# Designing a minibinder against TsaE

A tyrosine near the end of a helix is the landmark of this site, with a few leucines and a rim of mostly acidic side chains for company. It belongs to TsaE, a tRNA threonylcarbamoyladenosine biosynthesis protein from Flavobacteriaceae, here paired with a helical minibinder of 76 residues. Every structure and every effect on binding described here is predicted by computation, not measured.

The target: MFKYHLSEVKDIAEKLIQKVSSNVLLFDGSMGSGKTTLIKAIVKCLGSEDEVSSPTFSIVNEYQIANGQKVYHFDLYRLESLREALDFGIEDYLSSGSWCLIEWPDILKDYLDTDYDVIELNINEDQSRSLKLKFNQHNNTPNHVL

The starting binder: SSEADEAAEDEFFALLEEFLKVKDDDSERADAILERQARIARGHPRLRRIFIFQLARVGHRRPPAVVRRVLEILLQ

Predicted structure:
Amino acid sequence: MFKYHLSEVKDIAEKLIQKVSSNVLLFDGSMGSGKTTLIKAIVKCLGSEDEVSSPTFSIVNEYQIANGQKVYHFDLYRLESLREALDFGIEDYLSSGSWCLIEWPDILKDYLDTDYDVIELNINEDQSRSLKLKFNQHNNTPNHVL
Amino acid sequence: SSEADEAAEDEFFALLEEFLKVKDDDSERADAILERQARIARGHPRLRRIFIFQLARVGHRRPPAVVRRVLEILLQ
């Protein structure tokens, strides 16, 4: 559980990356909760110099990080069903081993079942954010470092 | 794509969504869904990839013998 103002987001992204147990991260939060701001900080902490914006219309943006590795950033807001995500070919990204940072993930959750983390963002009355990290792993999931 | 391909895809995805919602105690329906999906996917390379990914993510909800039988159907 983290509480922070958006100005502190770089420090939160650094701590979060060290605590996640999966390369598939689901971002739950209302419009304006700071999901994309946090994702931008995460992508920068992972070593990308690419410009980060929400891919609301393109569905996915790809950012480059070291050693030919990539970050896939999804915005599923405009999709109405799991089928639309699968028509897009999202399973190829999810099985790639690359980072997948997913905004508006509700249509995927039951399909993914396990091996993802949820980052839940809420806006507090003082305009700070509360971040809760929820793990969702099999007993036989590969080791992860927190 | 053809009308037959579209109908097969419609059925496959409807079954996928039903499988995700099926209750643990309705094992006969759960297994019937997987067997039907395998038969549909056998003739459609893209649905085959999606089905293999589905089994990798949620196949553990069913006994290994069921998953093996379903893979045999898929590969016929």
């Amino acid at each position: 559980m983290f509480k922070y103002h958006l100005s502190e987001v770089k420090d939160i992204a650094e701590k979060l990356i060290q605590k996640v147990s999966s390369n598939v991260l689901l971002f739950d939060g209302s419009m304006g909760s700071g999901k994309t701001t946090l994702i931008k900080a995460i992508v920068k902490c992972l070593g990308s110099e690419d410009e980060v914006s929400s891919p609301t219309f393109s569905i996915v943006n790809e950012y480059q990080i070291a050693n030919g590795q990539k970050v896939y950033h999804f915005d599923l807001y405009r999709l109405e069903s799991l089928r639309e995500a699968l028509d897009f070919g999202i399973e190829d990204y999810l099985s790639s081993g690359s980072w997948c940072l997913i905004e508006w993930p509700d249509i995927l959750k039951d399909y993914l079942d396990t091996d993802y983390d949820v980052i839940e963002l809420n806006i507090n009355e003082d305009q700070s954010r509360s971040l809760k990290l929820k793990f969702n792993q099999h007993n036989n999931t590969p080791n992860h470092v927190l | 794509s053809s009308e037959a391909d579209e109908a097969a895809e419609d059925e496959f995805f409807a079954l996928l969504e039903e499988f995700l919602k099926v209750k643990d105690d309705d094992s006969e329906r759960a297994d019937a869904i997987l067997e039907r999906q395998a038969r549909i996917a056998r003739g459609h390379p893209r649905l085959r990839r999606i089905f293999i990914f589905q089994l990798a993510r949620v196949g553990h909800r069913r006994p290994p013998a069921v998953v093996r039988r379903v893979l045999e159907i898929l590969l016929q």

That tyrosine is the target's Tyr111. The binder's first helix lies against it and against the target's Arg83 and Leu86, while the third helix reaches across to the loop carrying Leu112, Asp113 and Thr114. Throughout, residues numbered up to 76 are the binder's and higher numbers are the target's. Each design is made from, and compared with, the best one so far, called the working design.

## 1. What does Leu16Phe do in the first helix?

Leu16Phe is predicted to impair binding severely. The original leucine rests against the target's Tyr111, but with phenylalanine the complex has no reliable modelled arrangement, so there are no new contacts to read. The larger, more rigid ring may simply not fit. Leucine stays.

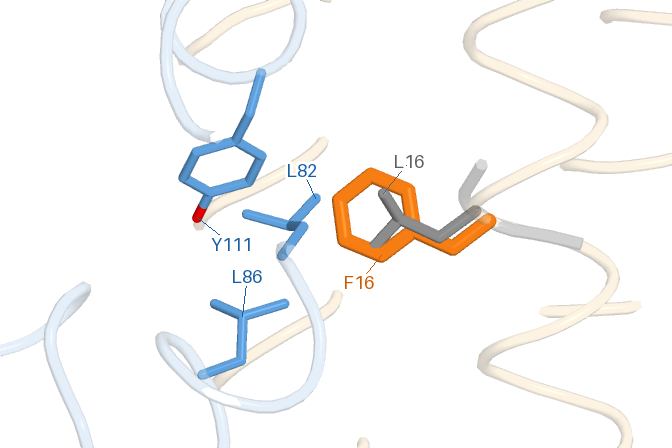
Leu16Phe beside the target's Leu82, Leu86 and Tyr111, with the old side chain in gray, the new one in orange and target residues in blue. Each close-up shows one of several predicted models, with close polar atoms joined by dashes; the text follows the consensus of the predictions, so the two can differ.

## 2. How does Val58Lys/Arg61Lys fare in the third helix?

The pair is predicted to impair binding. Val58 originally leans on Asp113; lysine there adds a salt bridge to it, touches Tyr111 and hydrogen-bonds to the backbone of Asp110. Position 61 keeps its own salt bridge to Asp113. Meanwhile, Leu20 loses contact with Asp110 and Tyr111, so the polar gains may come at the expense of packing. Neither edit is kept.

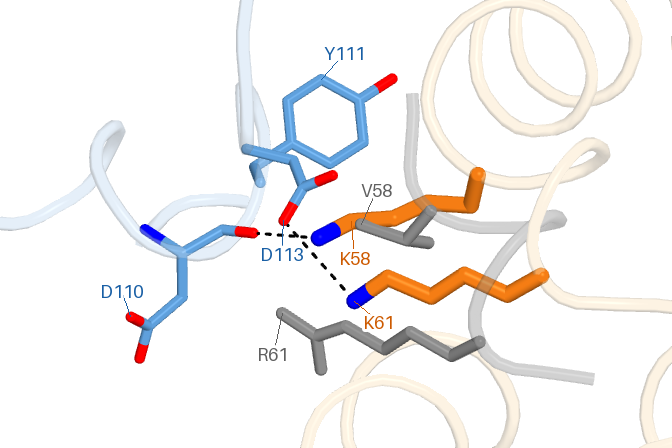
Val58Lys/Arg61Lys with the target's Asp110, Tyr111 and Asp113.

## 3. What comes of Arg36Gln/Pro63Asp?

Together these edits are predicted to improve binding, and they enter the working design. Neither position 36, in the second helix, nor position 63, in a loop, holds a lasting contact with the target before or after. Elsewhere, Leu16 gains Leu82, Phe53 gains Leu112 and Lys23 forms a salt bridge with Asp113, while His60 gives up its hydrogen bond to that aspartate. The effect seems indirect, perhaps a shift in how the helices sit, and cannot be assigned to either edit.

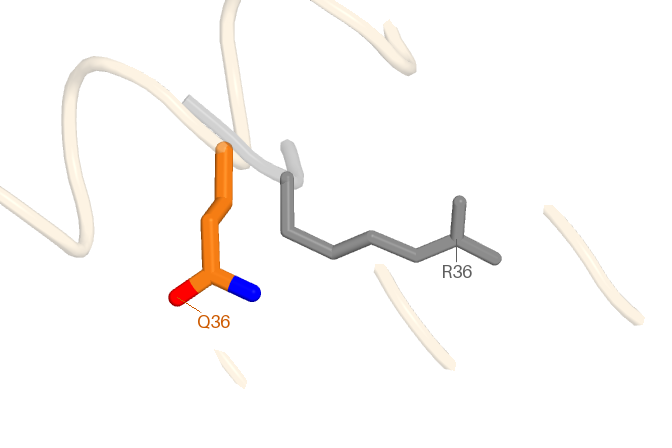
Arg36Gln/Pro63Asp, in a close-up of position 36, with no target residue near enough to draw.

## 4. Does Ala56Ser make a difference?

The prediction is that it improves binding, so serine is carried forward. The edit adds a hydroxyl group to the third helix, but neither side chain engages the target consistently. The contacts do not explain the gain.

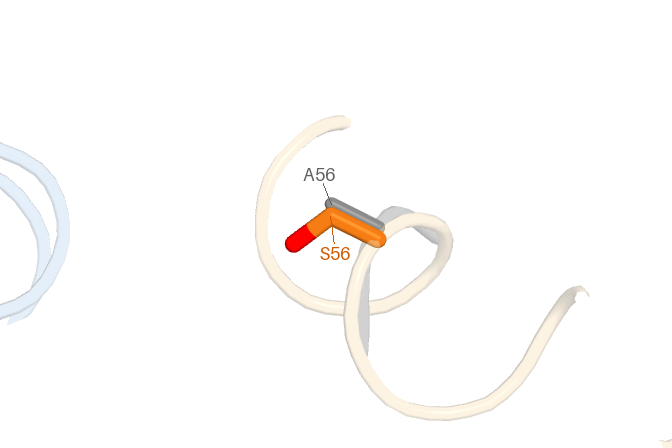
Ala56Ser, with no target residue close enough to appear.

## 5. What happens with Arg46Lys/Arg57Gln/Gly59Ala/Val66Ser?

This set is predicted to improve binding and becomes the working design. Lys46 preserves the arginine's salt bridge to Asp87. Arg57 had hydrogen-bonded to the backbone of Leu112, Thr114 and Asp115; the shorter, neutral glutamine bonds to the backbone of Asp113 and Thr114 and still lies against Leu112. Position 59, where alanine generally suits a helix better than glycine, and position 66, in the fourth helix, have no regular target partner.

His60 now settles against Asp113 and regains its hydrogen bond. Against that, Glu9 comes close to the like-charged Asp87, and the links from Leu20 to Asp110, Lys23 to Asp113 and Ile50 to Tyr111 lapse. This comparison alone cannot apportion the credit.

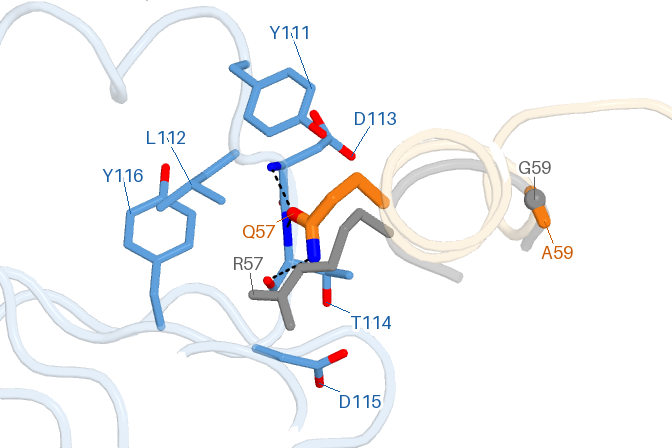
Arg57Gln and Gly59Ala alongside the target's stretch from Tyr111 to Tyr116.

## 6. What is the effect of Asp25Thr in a loop?

Predicted binding is essentially unchanged. The edit removes a negative charge, but neither aspartate nor threonine has a stable partner on the target, which probably explains the indifference. The working design keeps Asp25.

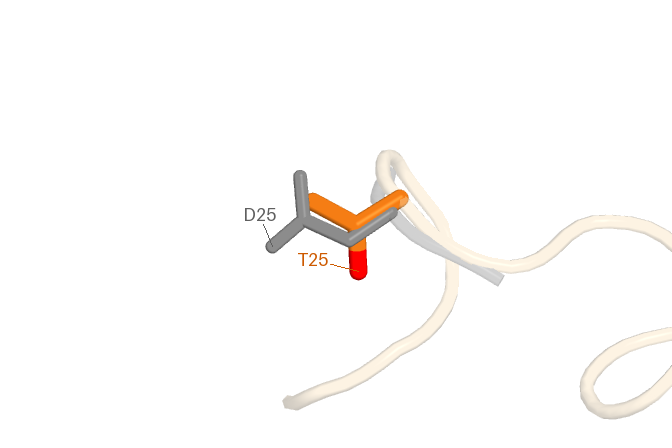
Asp25Thr, with no target residue within drawing range.

## 7. What if Gln57Arg restores the original side chain?

Going back is predicted to impair binding. Arginine recovers its backbone hydrogen bonds to Leu112, Thr114 and Asp115, and the contacts from Leu20 to Asp110 and Lys23 to Asp113 return. However, position 57 no longer bonds to the backbone of Asp113, His60 loses its hold on that residue, and the binder's Asp24 comes near its negative charge.

This lone edit shows that glutamine is preferred to arginine in the working design, and it stays. The way the loop is held seems to matter more than adding a positive charge near it.

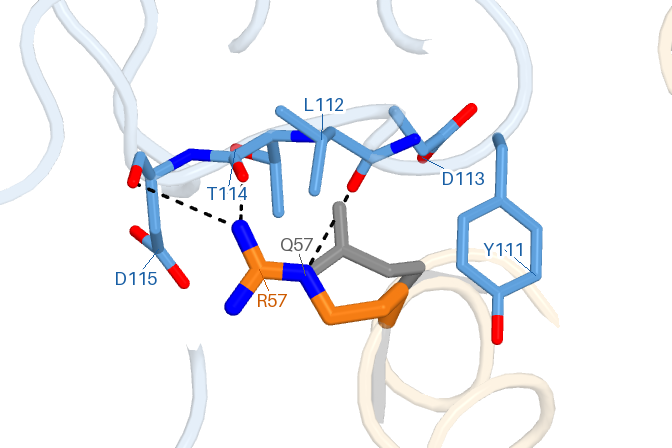
Gln57Arg facing the target's Tyr111, Leu112, Asp113, Thr114 and Asp115.

## 8. Where does Asp10Tyr/Arg49Phe/Ile50Tyr/Arg61Thr lead?

It leads to a large predicted impairment of binding, and the set is dropped. Asp10 and Arg61 had formed salt bridges with Arg83 and Asp113, Ile50 had nestled against Leu86 and Glu91, and Arg49 had brushed Glu91 and Asp92. The variant cannot be placed on the target with confidence. Lost charge pairs and bulky rings beside acidic residues are both plausible causes.

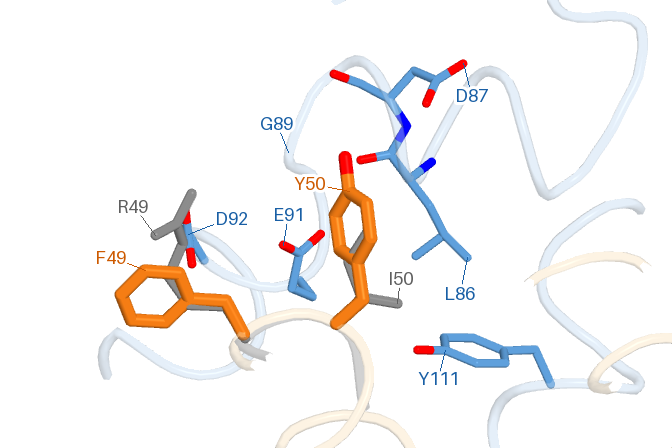
Ile50Tyr and Arg49Phe laid onto the earlier design's pose, near the target's Leu86, Asp87, Glu91, Asp92 and Tyr111.

## 9. How does Phe13Ile/Arg49Phe/Gln57Arg/Arg61Lys compare?

This combination is also predicted to impair binding heavily. It replaces the ring that covers Arg83 and Leu86, the arginine skirting Glu91 and Asp92, and two residues that hold the target's loop. No trustworthy arrangement emerges to show what the replacements do. Gln57Arg is unfavorable alone, though less so, which suggests that the others add to the cost. None is kept.

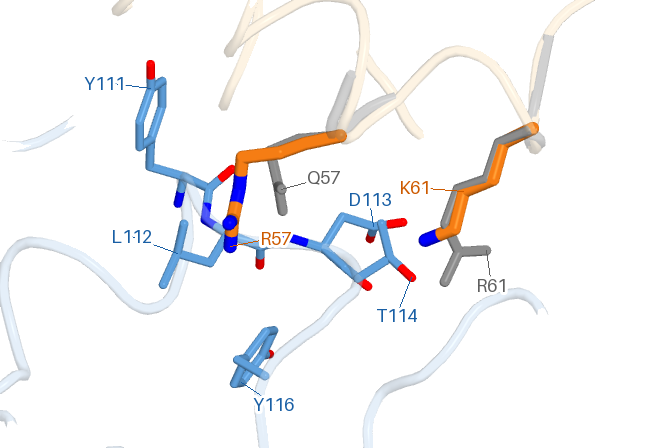
Gln57Arg and Arg61Lys laid onto the earlier design's pose, by the target's Tyr111, Leu112, Asp113, Thr114 and Tyr116.

## 10. What does Gln57Ser do at the target's loop?

Serine is predicted to impair binding sharply. Where glutamine rests on Leu112 and bonds to the backbone of Asp113 and Thr114, serine only grazes Tyr111, Asp113 and Thr114. It is polar but probably too short to do the same job. New contacts from Lys23 and Val58 to Asp113 do not compensate, and Gln57 remains.

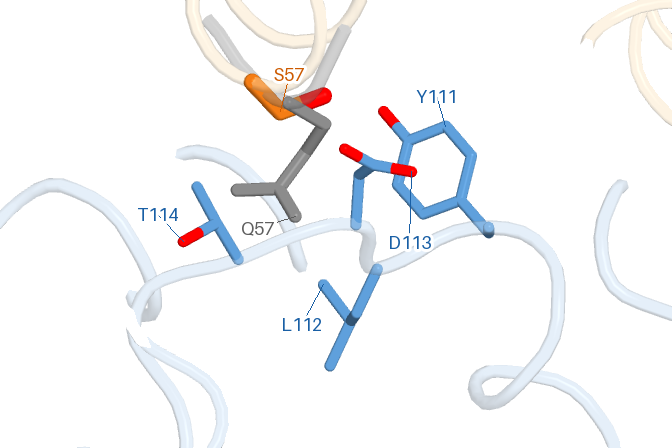
Gln57Ser with the target's Tyr111, Leu112, Asp113 and Thr114.

## 11. And what about Ile50Ser/Gln57Asp?

A steep impairment of binding is predicted, so both edits are set aside. Ser50 trades isoleucine's packing against Leu86 and Glu91 for a hydrogen bond to Glu91. Asp57 keeps glutamine's contacts and adds more with Asp113 and Thr114. Lys23 and Val58 pick up Asp113 and Arg61 reaches His138, but His60 lets go of Asp113.

Plentiful contacts are evidently not enough. The cost could lie in the lost hydrophobic cover at position 50, in a negative charge pressed against Asp113, or in both.

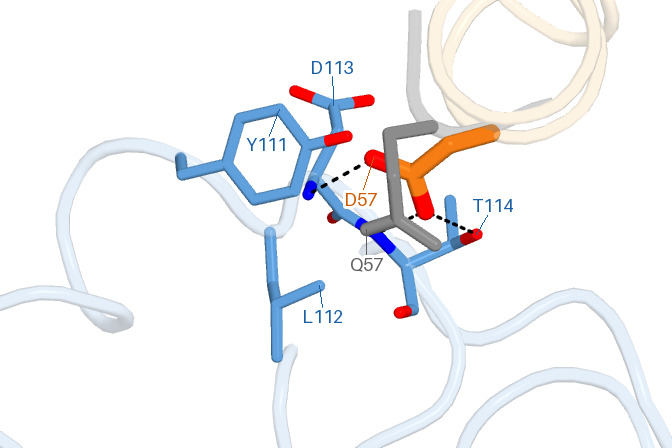
Gln57Asp next to the target's Tyr111, Leu112, Asp113 and Thr114.

## 12. Does His44Asn/Arg48Lys shift anything?

The pair leaves predicted binding about where it was. Position 44 is in a loop and position 48 in the third helix, and neither keeps up a contact with the target in either form. These mild polar swaps appear tolerated, but are not adopted.

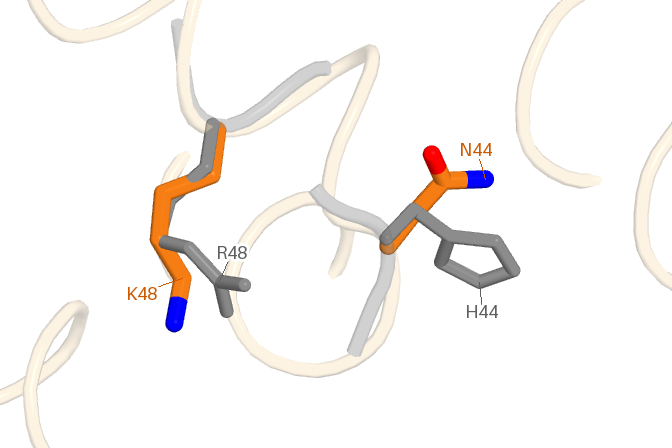
His44Asn/Arg48Lys, with no target residue near enough to show.

## 13. What follows from Lys23Tyr/Arg49Lys?

These edits are predicted to impair binding greatly and are discarded. Lys23, at the fringe of Asp110 and Asp113, becomes a tyrosine that hydrogen-bonds to Asp113. Lys49 turns arginine's glancing contact with Asp92 into a salt bridge. Arg61 stops nestling against Asp113, though their salt bridge survives. Removing a positive charge near the acidic loop may hurt, but the contacts do not account for so large a drop.

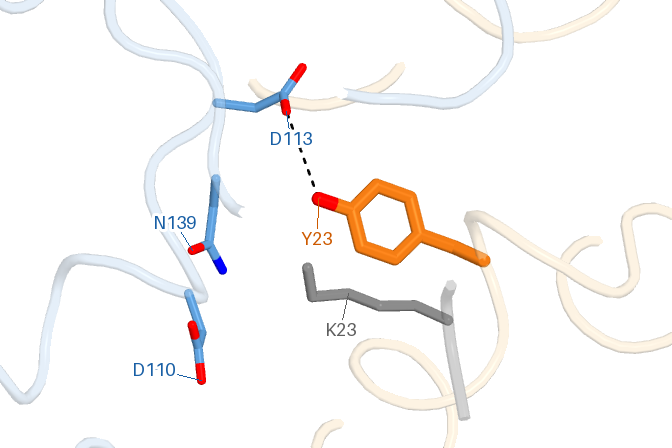
Lys23Tyr near the target's Asp110, Asp113 and Asn139.

## 14. How does the first helix respond to Phe13Trp/Leu16Ile?

Binding is predicted to be impaired. Tryptophan covers Arg83 and Leu86 as phenylalanine does. Isoleucine, however, only skims Leu82 and Leu86, where leucine sits against Leu82 and Tyr111, and Glu9 loses its salt bridge to Arg83. Together with the first design, this suggests that position 16 is sensitive to shape, although tryptophan may share the blame. Both original residues stay.

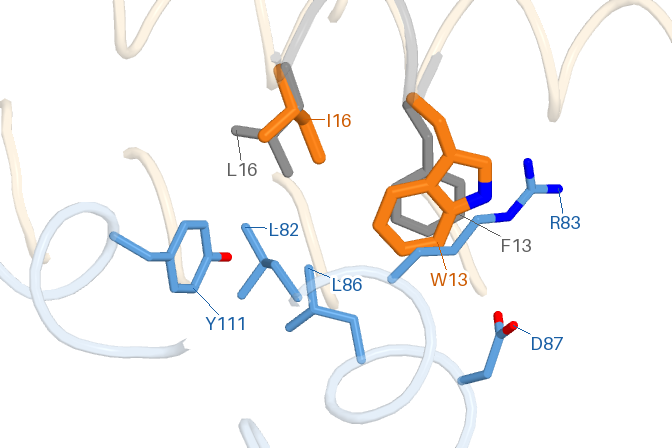
Phe13Trp/Leu16Ile with the target's Leu82, Arg83, Leu86, Asp87 and Tyr111.

## 15. What does Asp24Asn/Arg48Lys bring?

No appreciable change in binding is predicted. Neither loop position 24 nor helix position 48 holds on to the target, before or after. Neighboring Lys23 gains a hydrogen bond to the backbone of Asp110, with no evident benefit, and the working design stands.

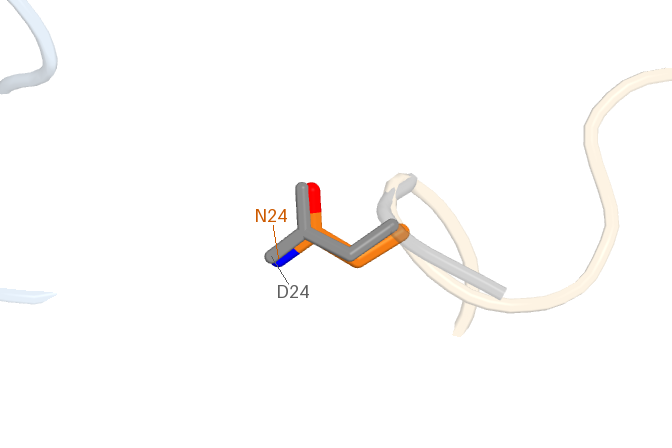
Asp24Asn, with no target residue close enough to draw.

## 16. What is the result of Phe53Leu in the third helix?

Leucine is predicted to impair binding. Phenylalanine spans Glu91, Leu94, Ser95, Tyr111 and Leu112, whereas leucine misses Ser95 and Leu112. The contacts from Glu9 to Arg83 and Leu20 to Tyr111 also go, despite new ones from Leu20 to Asp110, Arg49 to Asp92 and Ile50 to Tyr111. The patch seems to need the ring's breadth, so Phe53 stays.

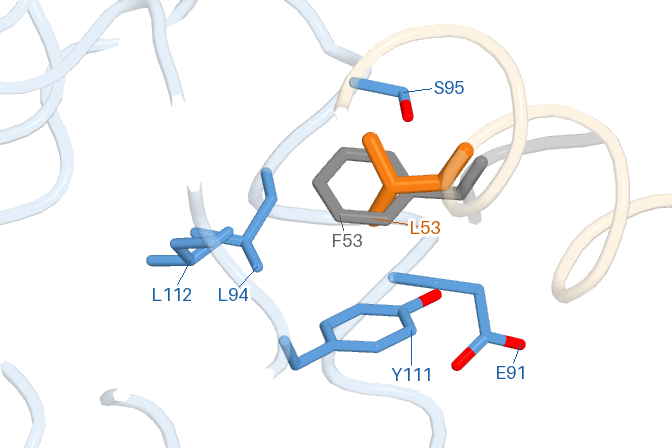
Phe53Leu against the target's Glu91, Leu94, Ser95, Tyr111 and Leu112.

## What this target wants

The best design overall is the fifth, carrying Arg36Gln/Arg46Lys/Ala56Ser/Arg57Gln/Gly59Ala/Pro63Asp/Val66Ser. It is predicted to bind far better than the start, with a confidently modelled interface.

Its sequence: SSEADEAAEDEFFALLEEFLKVKDDDSERADAILEQQARIARGHPKLRRIFIFQLSQVAHRRDPASVRRVLEILLQ

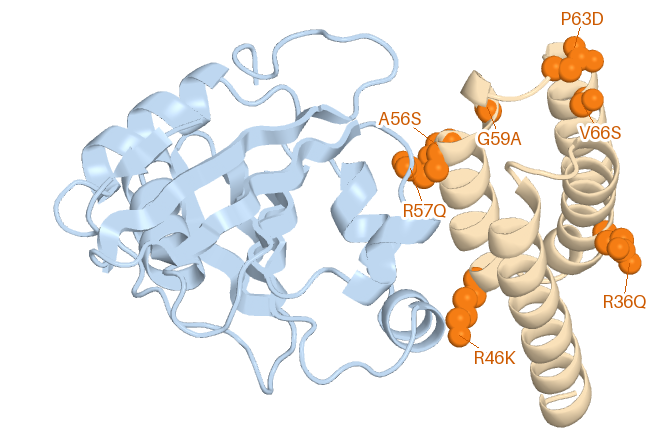
The whole final complex, with the target in pale blue, the binder in pale orange and side chains that differ from the start as orange spheres.

The predictions favor a closely fitted hydrophobic center. The binder's Leu16, Leu20, Phe53 and Gln54 gather around the target's Tyr111, while Phe13 and Ile50 cover Leu86. Single edits support leucine over phenylalanine at 16 and the broad ring over leucine at 53.

At the target's loop, they favor glutamine at 57, neutral and long enough to reach the backbone, with His60 and Arg61 holding Asp113. On the other flank, the favored design pairs Glu9 and Asp10 with Arg83, and Lys46 with Asp87, though none of these residues is tested alone.

The predictions argue against arginine or serine at 57 and, less directly, against aspartate there or giving up hydrophobic packing for extra polar contacts. Every design that alters Phe13, Arg49, Ile50 or Arg61 fares worse, but always with other edits present. Positions 24, 25, 44 and 48 tolerate the swaps tried, while the gains from Ala56Ser and Arg36Gln/Pro63Asp suggest that residues without a target partner are also worth exploring.